A histidine at the end of an acidic stretch of loop marks the binding site on this L,D-TPase catalytic domain-containing protein from Acetobacteraceae. The site is built from loops, and a 70-residue minibinder meets it mainly with its second and third helices. All structures and outcomes here are computed, so statements about binding are predictions with no affinity measurements behind them.

Target sequence: MIHATLIPESGCTAQLHCANRIFPAVIGAAGVTHHKEEGDHATPIGTFPLRKLFYRADRISRPLVGPVHTDGSRLLLEPITRQDGWCDDVSHADYNRQITLPHPARHEELWREDHVYDIIGVLGYNDEPPEAGRGSAIFLHLQSPDRAPTEGCIALTEADLREALAMGLASITVEPLS

Starting binder: QHKRIDVDALAKAVLRYAARNGFGNGRKFYKFFFRLYRAGKITYREKQRLIRIFWEAMQRFRHHHHHHHQ

Predicted starting complex, target first:
């Protein structure tokens, strides 16, 4: 199992140090923050376990996933369906949780037209329990073709994310900008 | 002309404000655009466009002022 460290650079890029590998990453447009809020486009500082994985089984082959626990167990990896949503409604009890669509709360749909959610790693930010407005839907996912900044997620290339998952990536520690 | 906010006019006004008062890391400006989106004043695509316009302008501003400190 691998506990990676994200070292931010100035701007919206970072280096993900994952065992002996360094992967170029893209992060939130506002860089990193100690005090994330919903909509601030910053990547939260802290240590976040991966909770579960999703992938577009209709588009890409199933990622290999290495063991992430001392007992050899692996993260749950599920195909994304059109019914998969993520609640970002600060007034709803399901805030910052996976939901099944249709759903009355505000949410994003994980079934996107672009390719950035073709692989998703759910990071354990603001989920024990979620605090309203502190930020939601902080994922590890794929970079856009133009490497645009994220809204707070951490983005790798598909090749690098597949390699990190195959190694057994278990957590990411996001460092402050030095 | 629009029932919605004129995004190009808003971008210009925000960039003039930032040039006068500082860009920072952009966080407060991104929160402002997000609030407009959640209030239904701009669409998601318009929000994304505003963020890109602002972020690109911030990079150009920092590059210009970086030359004065090298």

That histidine is the target's H41. From helix 2 of the starting binder, R27 and K31 pair with acidic target residues, Y30 rests against target A29, A30 and H41, F34 covers target E38 and G39, and R38 lies near target D88 and R106. From helix 3, Y44 and K47 engage target E151, I51 touches H41, R52 pairs with target D146, and W55 lies over target C12 and P149. All substitutions are in the binder. Each variant is built on and compared with the template, the best design so far, initially the starting sequence.

R27Y+F34R+I51F scores far below the template. In the template, R27 forms salt bridges with target E37 and D40 and a hydrogen bond to the backbone of target H35, which tyrosine cannot fully reproduce. The variant also puts a charge in place of the ring at 34 and adds bulk beside target H41. It cannot be placed reliably on the target, and the blame cannot be divided among the substitutions.

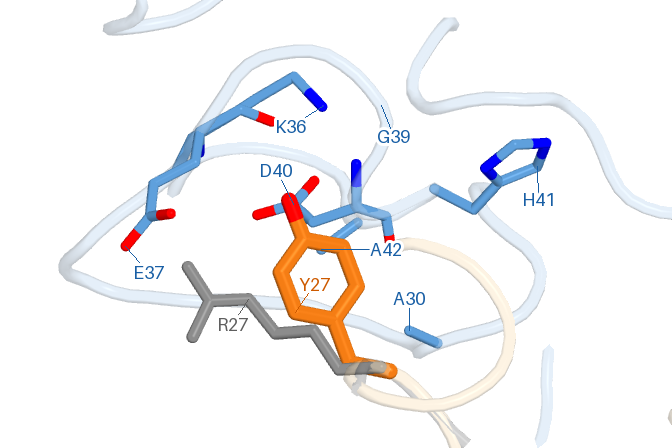
R27Y laid onto the template's pose near target E37, D40 and H41, with the old side chain gray, the new one orange and target residues blue. The close-ups each come from a single predicted structure, whose polar contacts are dashed; the description keeps to bonds found in a majority of the models.

K47E is predicted to be damaging. The lysine on helix 3 forms a salt bridge with target E151, and glutamate would set one negative charge against another. Repulsion is the likely cause, although the variant's pose is too uncertain to confirm it.

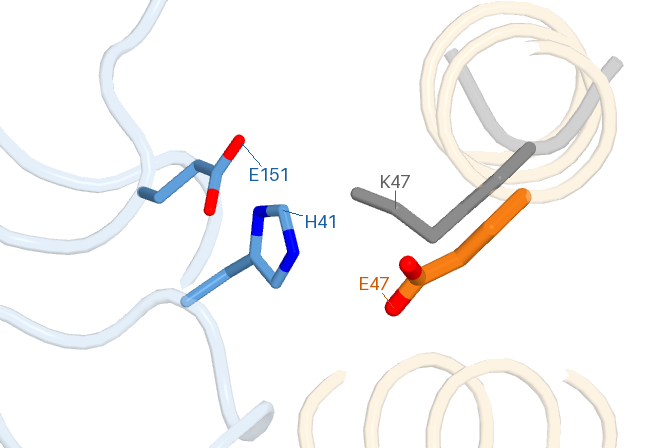
K47E with target H41 and E151.

With F34Y, computed binding goes up. Tyrosine lies against target E38 and G39 just as phenylalanine does, and its hydroxyl may suit the polar surroundings, though no new hydrogen bond appears. Meanwhile binder Y44 and K47 lose their bonds to target E151, and R52 its salt bridge to target D146, so the contacts do not explain the gain. F34Y enters the template.

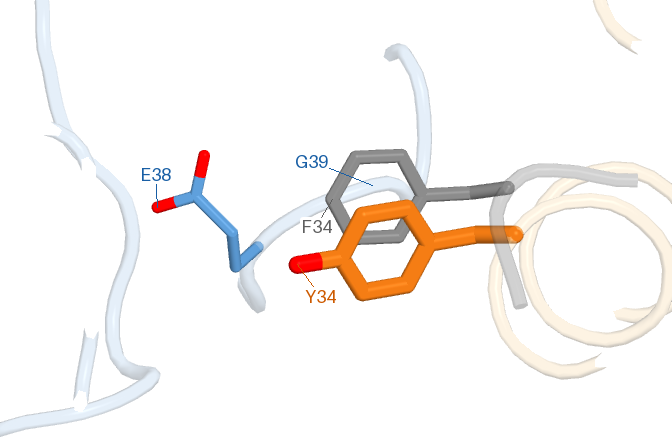
F34Y with target E38 and G39.

R38K scores below the template. The arginine on helix 2 sits close to target R106 despite their like charges, whereas lysine only grazes target V90. Binder Y37 gains contact with R106, and binder R27 loses contact with target A30. Since the charge is unchanged, shape may be what matters: arginine's broad, flat end can lie against another arginine in a way that lysine's cannot.

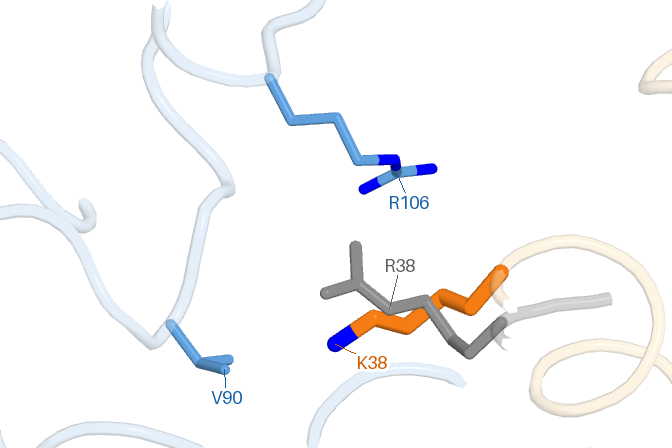
R38K with target V90 and R106.

Y34R sends computed binding sharply down. The ring that covers target E38 and G39 is gone, and no dependable pose remains. A positive charge might seem a natural partner for E38, but glycine leaves the loop's backbone exposed, and a rigid ring probably covers that surface better than a long, flexible side chain.

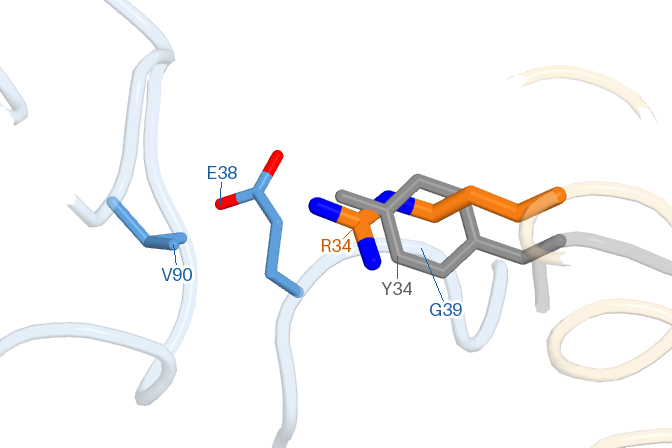
Y34R with target E38, G39 and V90.

R38N+K47I+Q48M is predicted to be very damaging. In the template, R38 is near target R106, K47 brushes target H41, and Q48 hydrogen-bonds to target E151. The variant shortens the first and makes the other two nonpolar, which would leave E151 short of polar partners. Its placement is uncertain, and no single substitution can be held responsible.

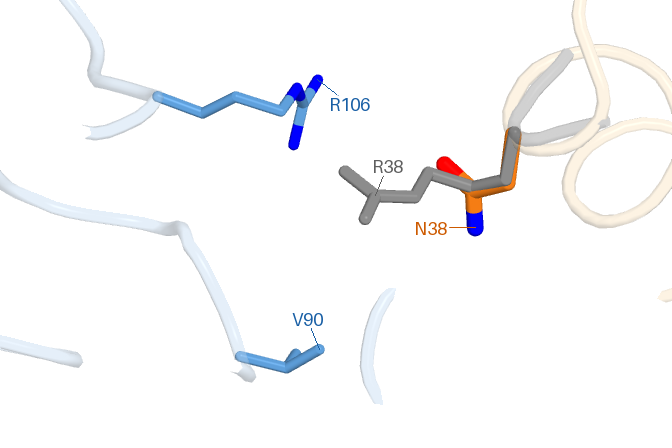
R38N laid onto the template's pose, with target V90 and R106.

I51V scores above the template. Valine keeps isoleucine's contact with target H41 while being one carbon smaller. Around it, binder K47 gains a hydrogen bond to H41, Y44 regains its hydrogen bond to target E151, and R52 again pairs with target D146. The smaller side chain may let helix 3 settle more comfortably against the loops. I51V is carried forward alongside F34Y.

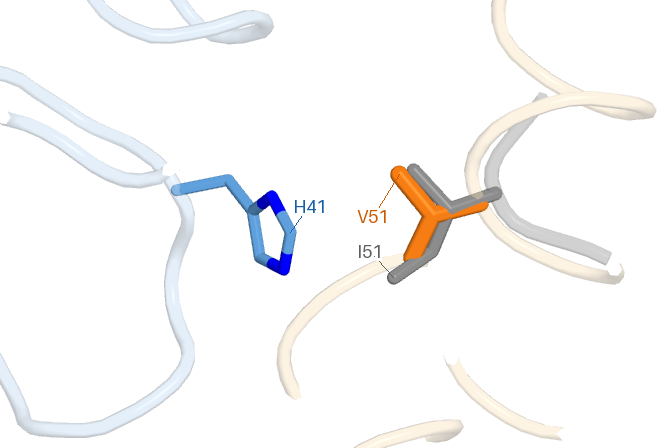
I51V with target H41.

Y30F is predicted to be tolerated, with no clear gain or loss. Either ring on helix 2 contacts target A29, A30 and H41, which suggests that the hydroxyl contributes little. Binder N25 loses its contact with target A30 at no apparent cost. The template stays as it is.

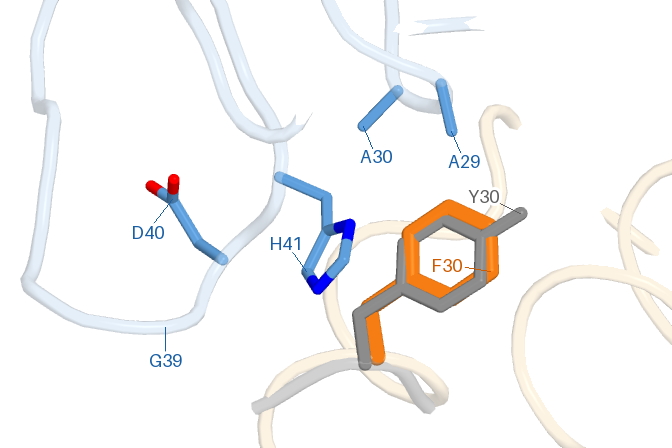
Y30F with target A29, A30, G39, D40 and H41.

For Y30F+Q48W+W55F, computed binding goes up. F30 keeps the tyrosine's contacts. W48 preserves the glutamine's hydrogen bond to target E151 and also lays its ring against target H41, T150 and E151. F55 holds the old tryptophan's contacts with target C12, A29 and P149 and adds G11. Binder Y44 and R52 gain contact with target E151 and P149 respectively, while N25 again leaves target A30.

Because Y30F alone is neutral, the gain probably comes from helix 3, where W48 offers both a hydrogen-bond donor and a broad surface. Its share cannot be separated from that of F55, however. All three substitutions join the template.

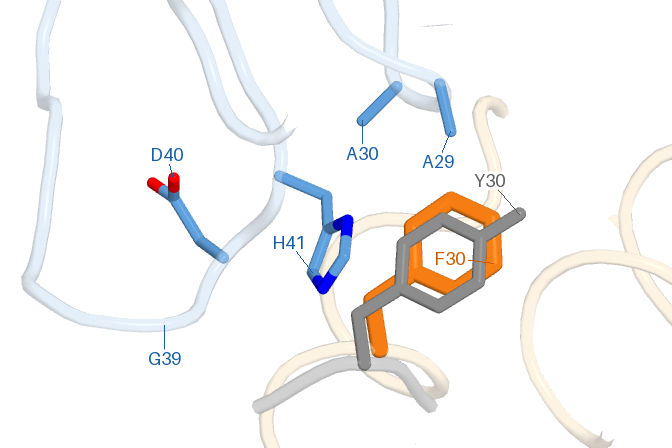
Y30F, one of this variant's substitutions, with target A29, A30, G39, D40 and H41.

R52M scores level with the template. Arginine forms a salt bridge with target D146 and lies along A148 and P149, whereas methionine keeps only the P149 contact. The salt bridge therefore seems dispensable, perhaps because water competes for both charges. The template retains R52.

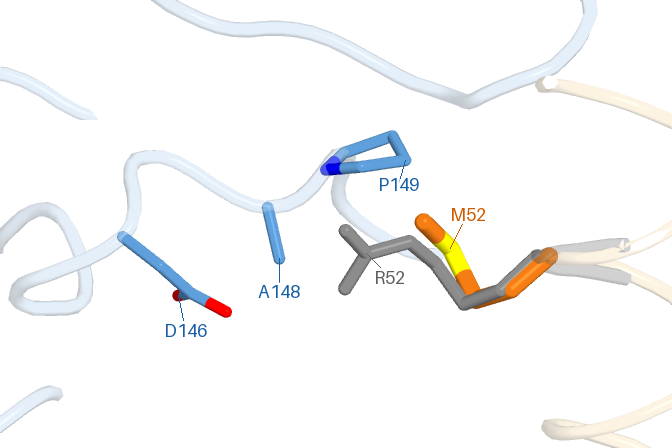
R52M with target D146, A148 and P149.

R27L is predicted to be damaging. Leucine still touches target D40, but it gives up the salt bridges to E37 and D40, the hydrogen bond to the H35 backbone and the contact with target A30. Unlike the pairing at 52, this network appears to matter. Arginine can serve acidic side chains and a backbone carbonyl at once, and a hydrocarbon side chain can bond to neither.

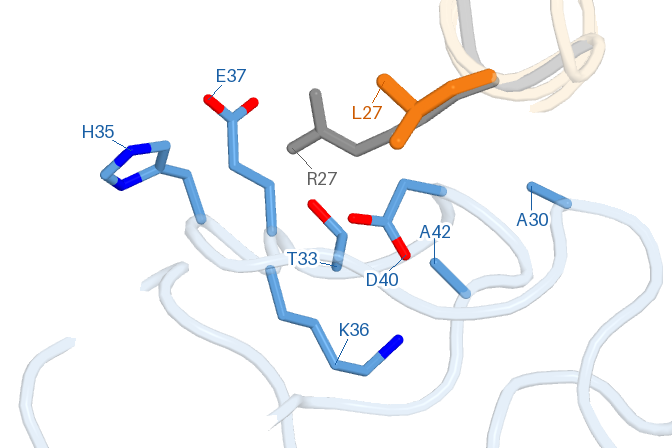
R27L with target A30, H35, E37, D40 and neighboring residues.

R62E leaves computed binding essentially unchanged. The arginine, far along helix 3, only skims target S10 and G11, and glutamate makes no lasting contact. That a charge reversal has so little effect suggests this position lies outside the working interface. It is not adopted.

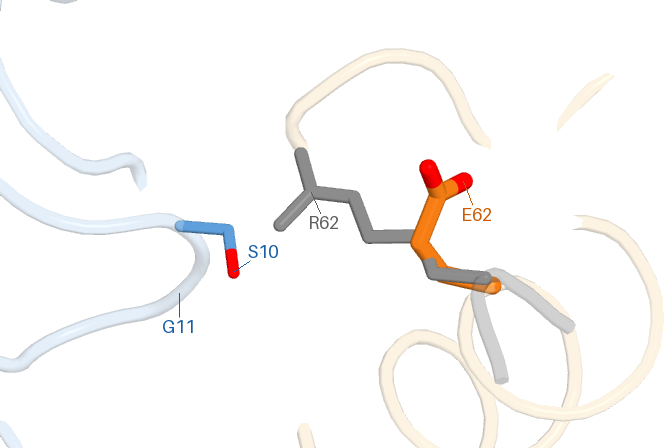
R62E with target S10 and G11.

R27S+K31I+V51N scores well below the template. Serine hydrogen-bonds to the backbone of target D40, and isoleucine touches target E37 and D40, but the salt bridges that R27 and K31 make to this loop are all gone. N51 adds a hydrogen bond to target H41, while binder K47 loses its own and Y44 lets go of target E151. Small gains by binder N25 and F30 do not compensate. Removing the positive charges is a plausible cause, in line with R27L, though the substitutions are not tested separately.

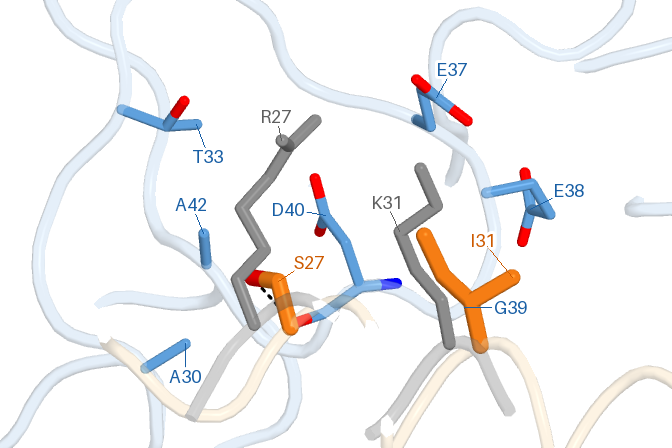
R27S and K31I with target A30, E37, D40 and neighboring residues.

R38W is predicted to be tolerated, with no net advantage. Tryptophan removes the like-charge pairing with target R106, contacts target D89, V90 and R106, and forms a hydrogen bond to R106 involving the backbone. Binder N25 regains target A30, but Y37 loses its hydrogen bond and contact with R106, and F55 loses target G11. The changes may simply cancel. Together with R38K, this suggests that a broad, flat side chain matters more here than charge. R38 stays.

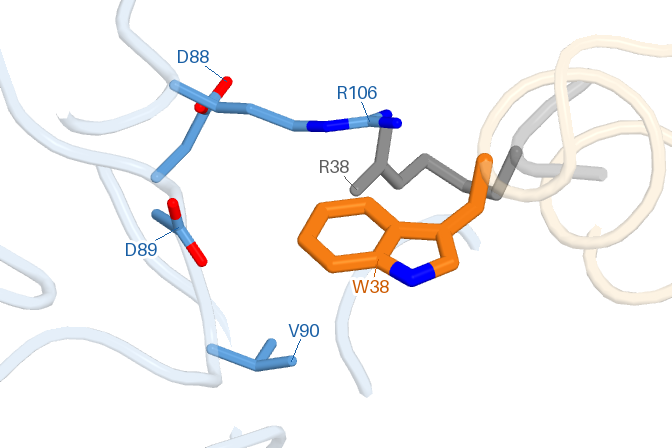
R38W with target D88, D89, V90 and R106.

With R27F+K31H+F55L, computed binding goes down steeply. F27 keeps only a contact with target D40. H31 touches target G39 and D40 and hydrogen-bonds to the E38 backbone, but lacks lysine's salt bridge to E37. L55 still reaches target C12 and A29, though no longer G11 or P149. Binder K47 gains contact with target H41, but V51 loses it, and Y44 and W48 each loosen their hold on target E151. Both helices give up contacts, so the drop cannot be traced to one substitution.

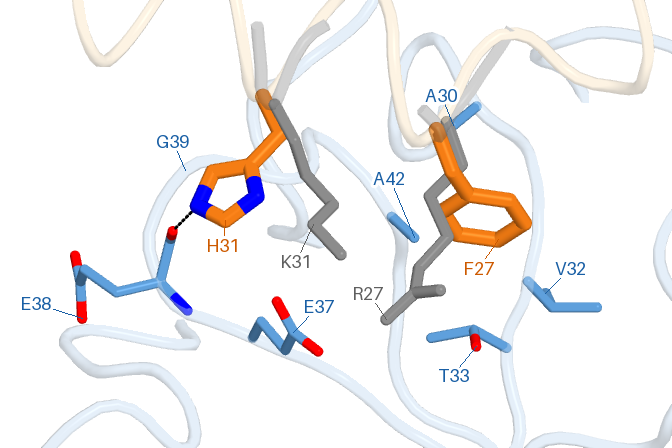
R27F and K31H with target A30, E37, E38, G39 and neighboring residues.

R62K scores about the same as the template. Lysine, like arginine, makes only glancing contact with target S10 and G11, again suggesting a peripheral position. The template is unchanged.

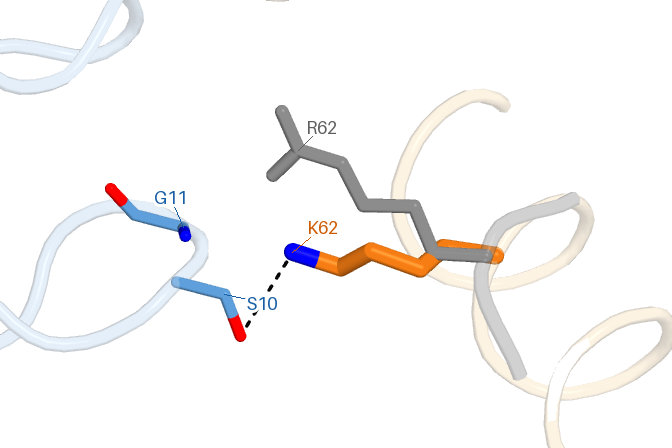
R62K with target S10 and G11.

Y34L+K47M+R62Y is predicted to be severely damaging. It removes the ring over target E38 and G39, along with the amine that bonds to target H41 and E151, and no trustworthy pose results. Since position 62 accepts other changes, suspicion falls on 34 and 47, but neither substitution is isolated.

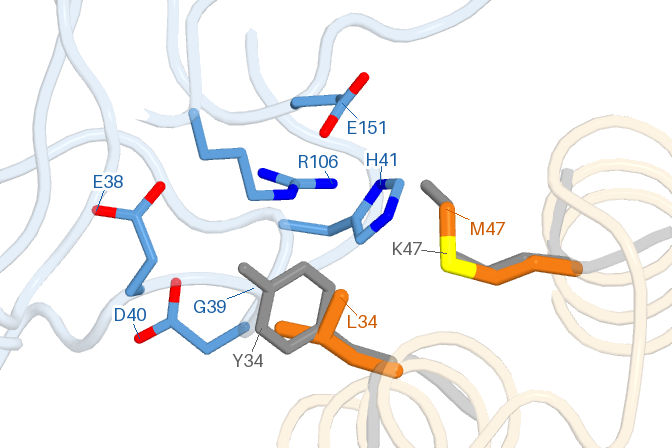
Y34L and K47M laid onto the template's pose, with target E38, G39, H41, E151 and nearby residues.

The best design overall carries Y30F+F34Y+Q48W+I51V+W55F. It scores far above the starting binder, and its interface is predicted with confidence.

Final binder: QHKRIDVDALAKAVLRYAARNGFGNGRKFFKFFYRLYRAGKITYREKWRLVRIFFEAMQRFRHHHHHHHQ

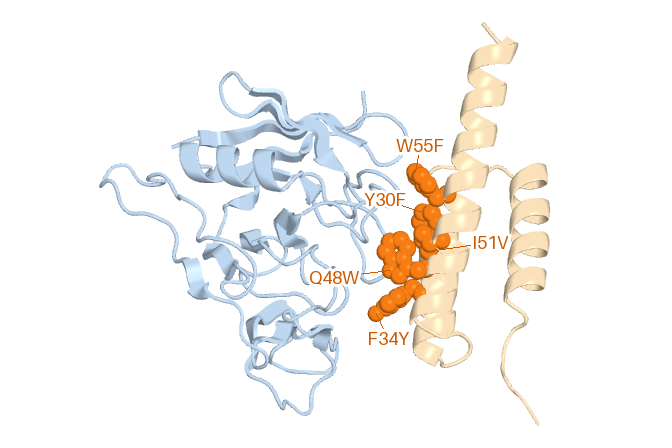
The whole final complex, with the target pale blue, the binder pale orange and the side chains that differ from the start as orange spheres.

The predictions favor a binder that meets the target's acidic loop with positive charge and surrounds H41 with well-fitted side chains. On helix 2, that means arginine at 27 for target E37, D40 and the H35 backbone. Lysine at 31 supports it, though that position is never changed alone. Position 30 takes phenylalanine or tyrosine, and position 34 favors a ring over target E38 and G39, preferably tyrosine. Beside target R106, binder position 38 does better with arginine or tryptophan than with lysine.

On helix 3, the predictions favor lysine at 47 near target E151 and a compact valine at 51 against H41. Tryptophan at 48, reaching target H41, T150 and E151, and phenylalanine at 55, over target C12 and P149, are favored as part of a combination. Position 52 can do without its salt bridge, and position 62 accepts either charge. The changes to avoid are taking arginine from 27, replacing the ring at 34, and placing an acid at 47 opposite target E151.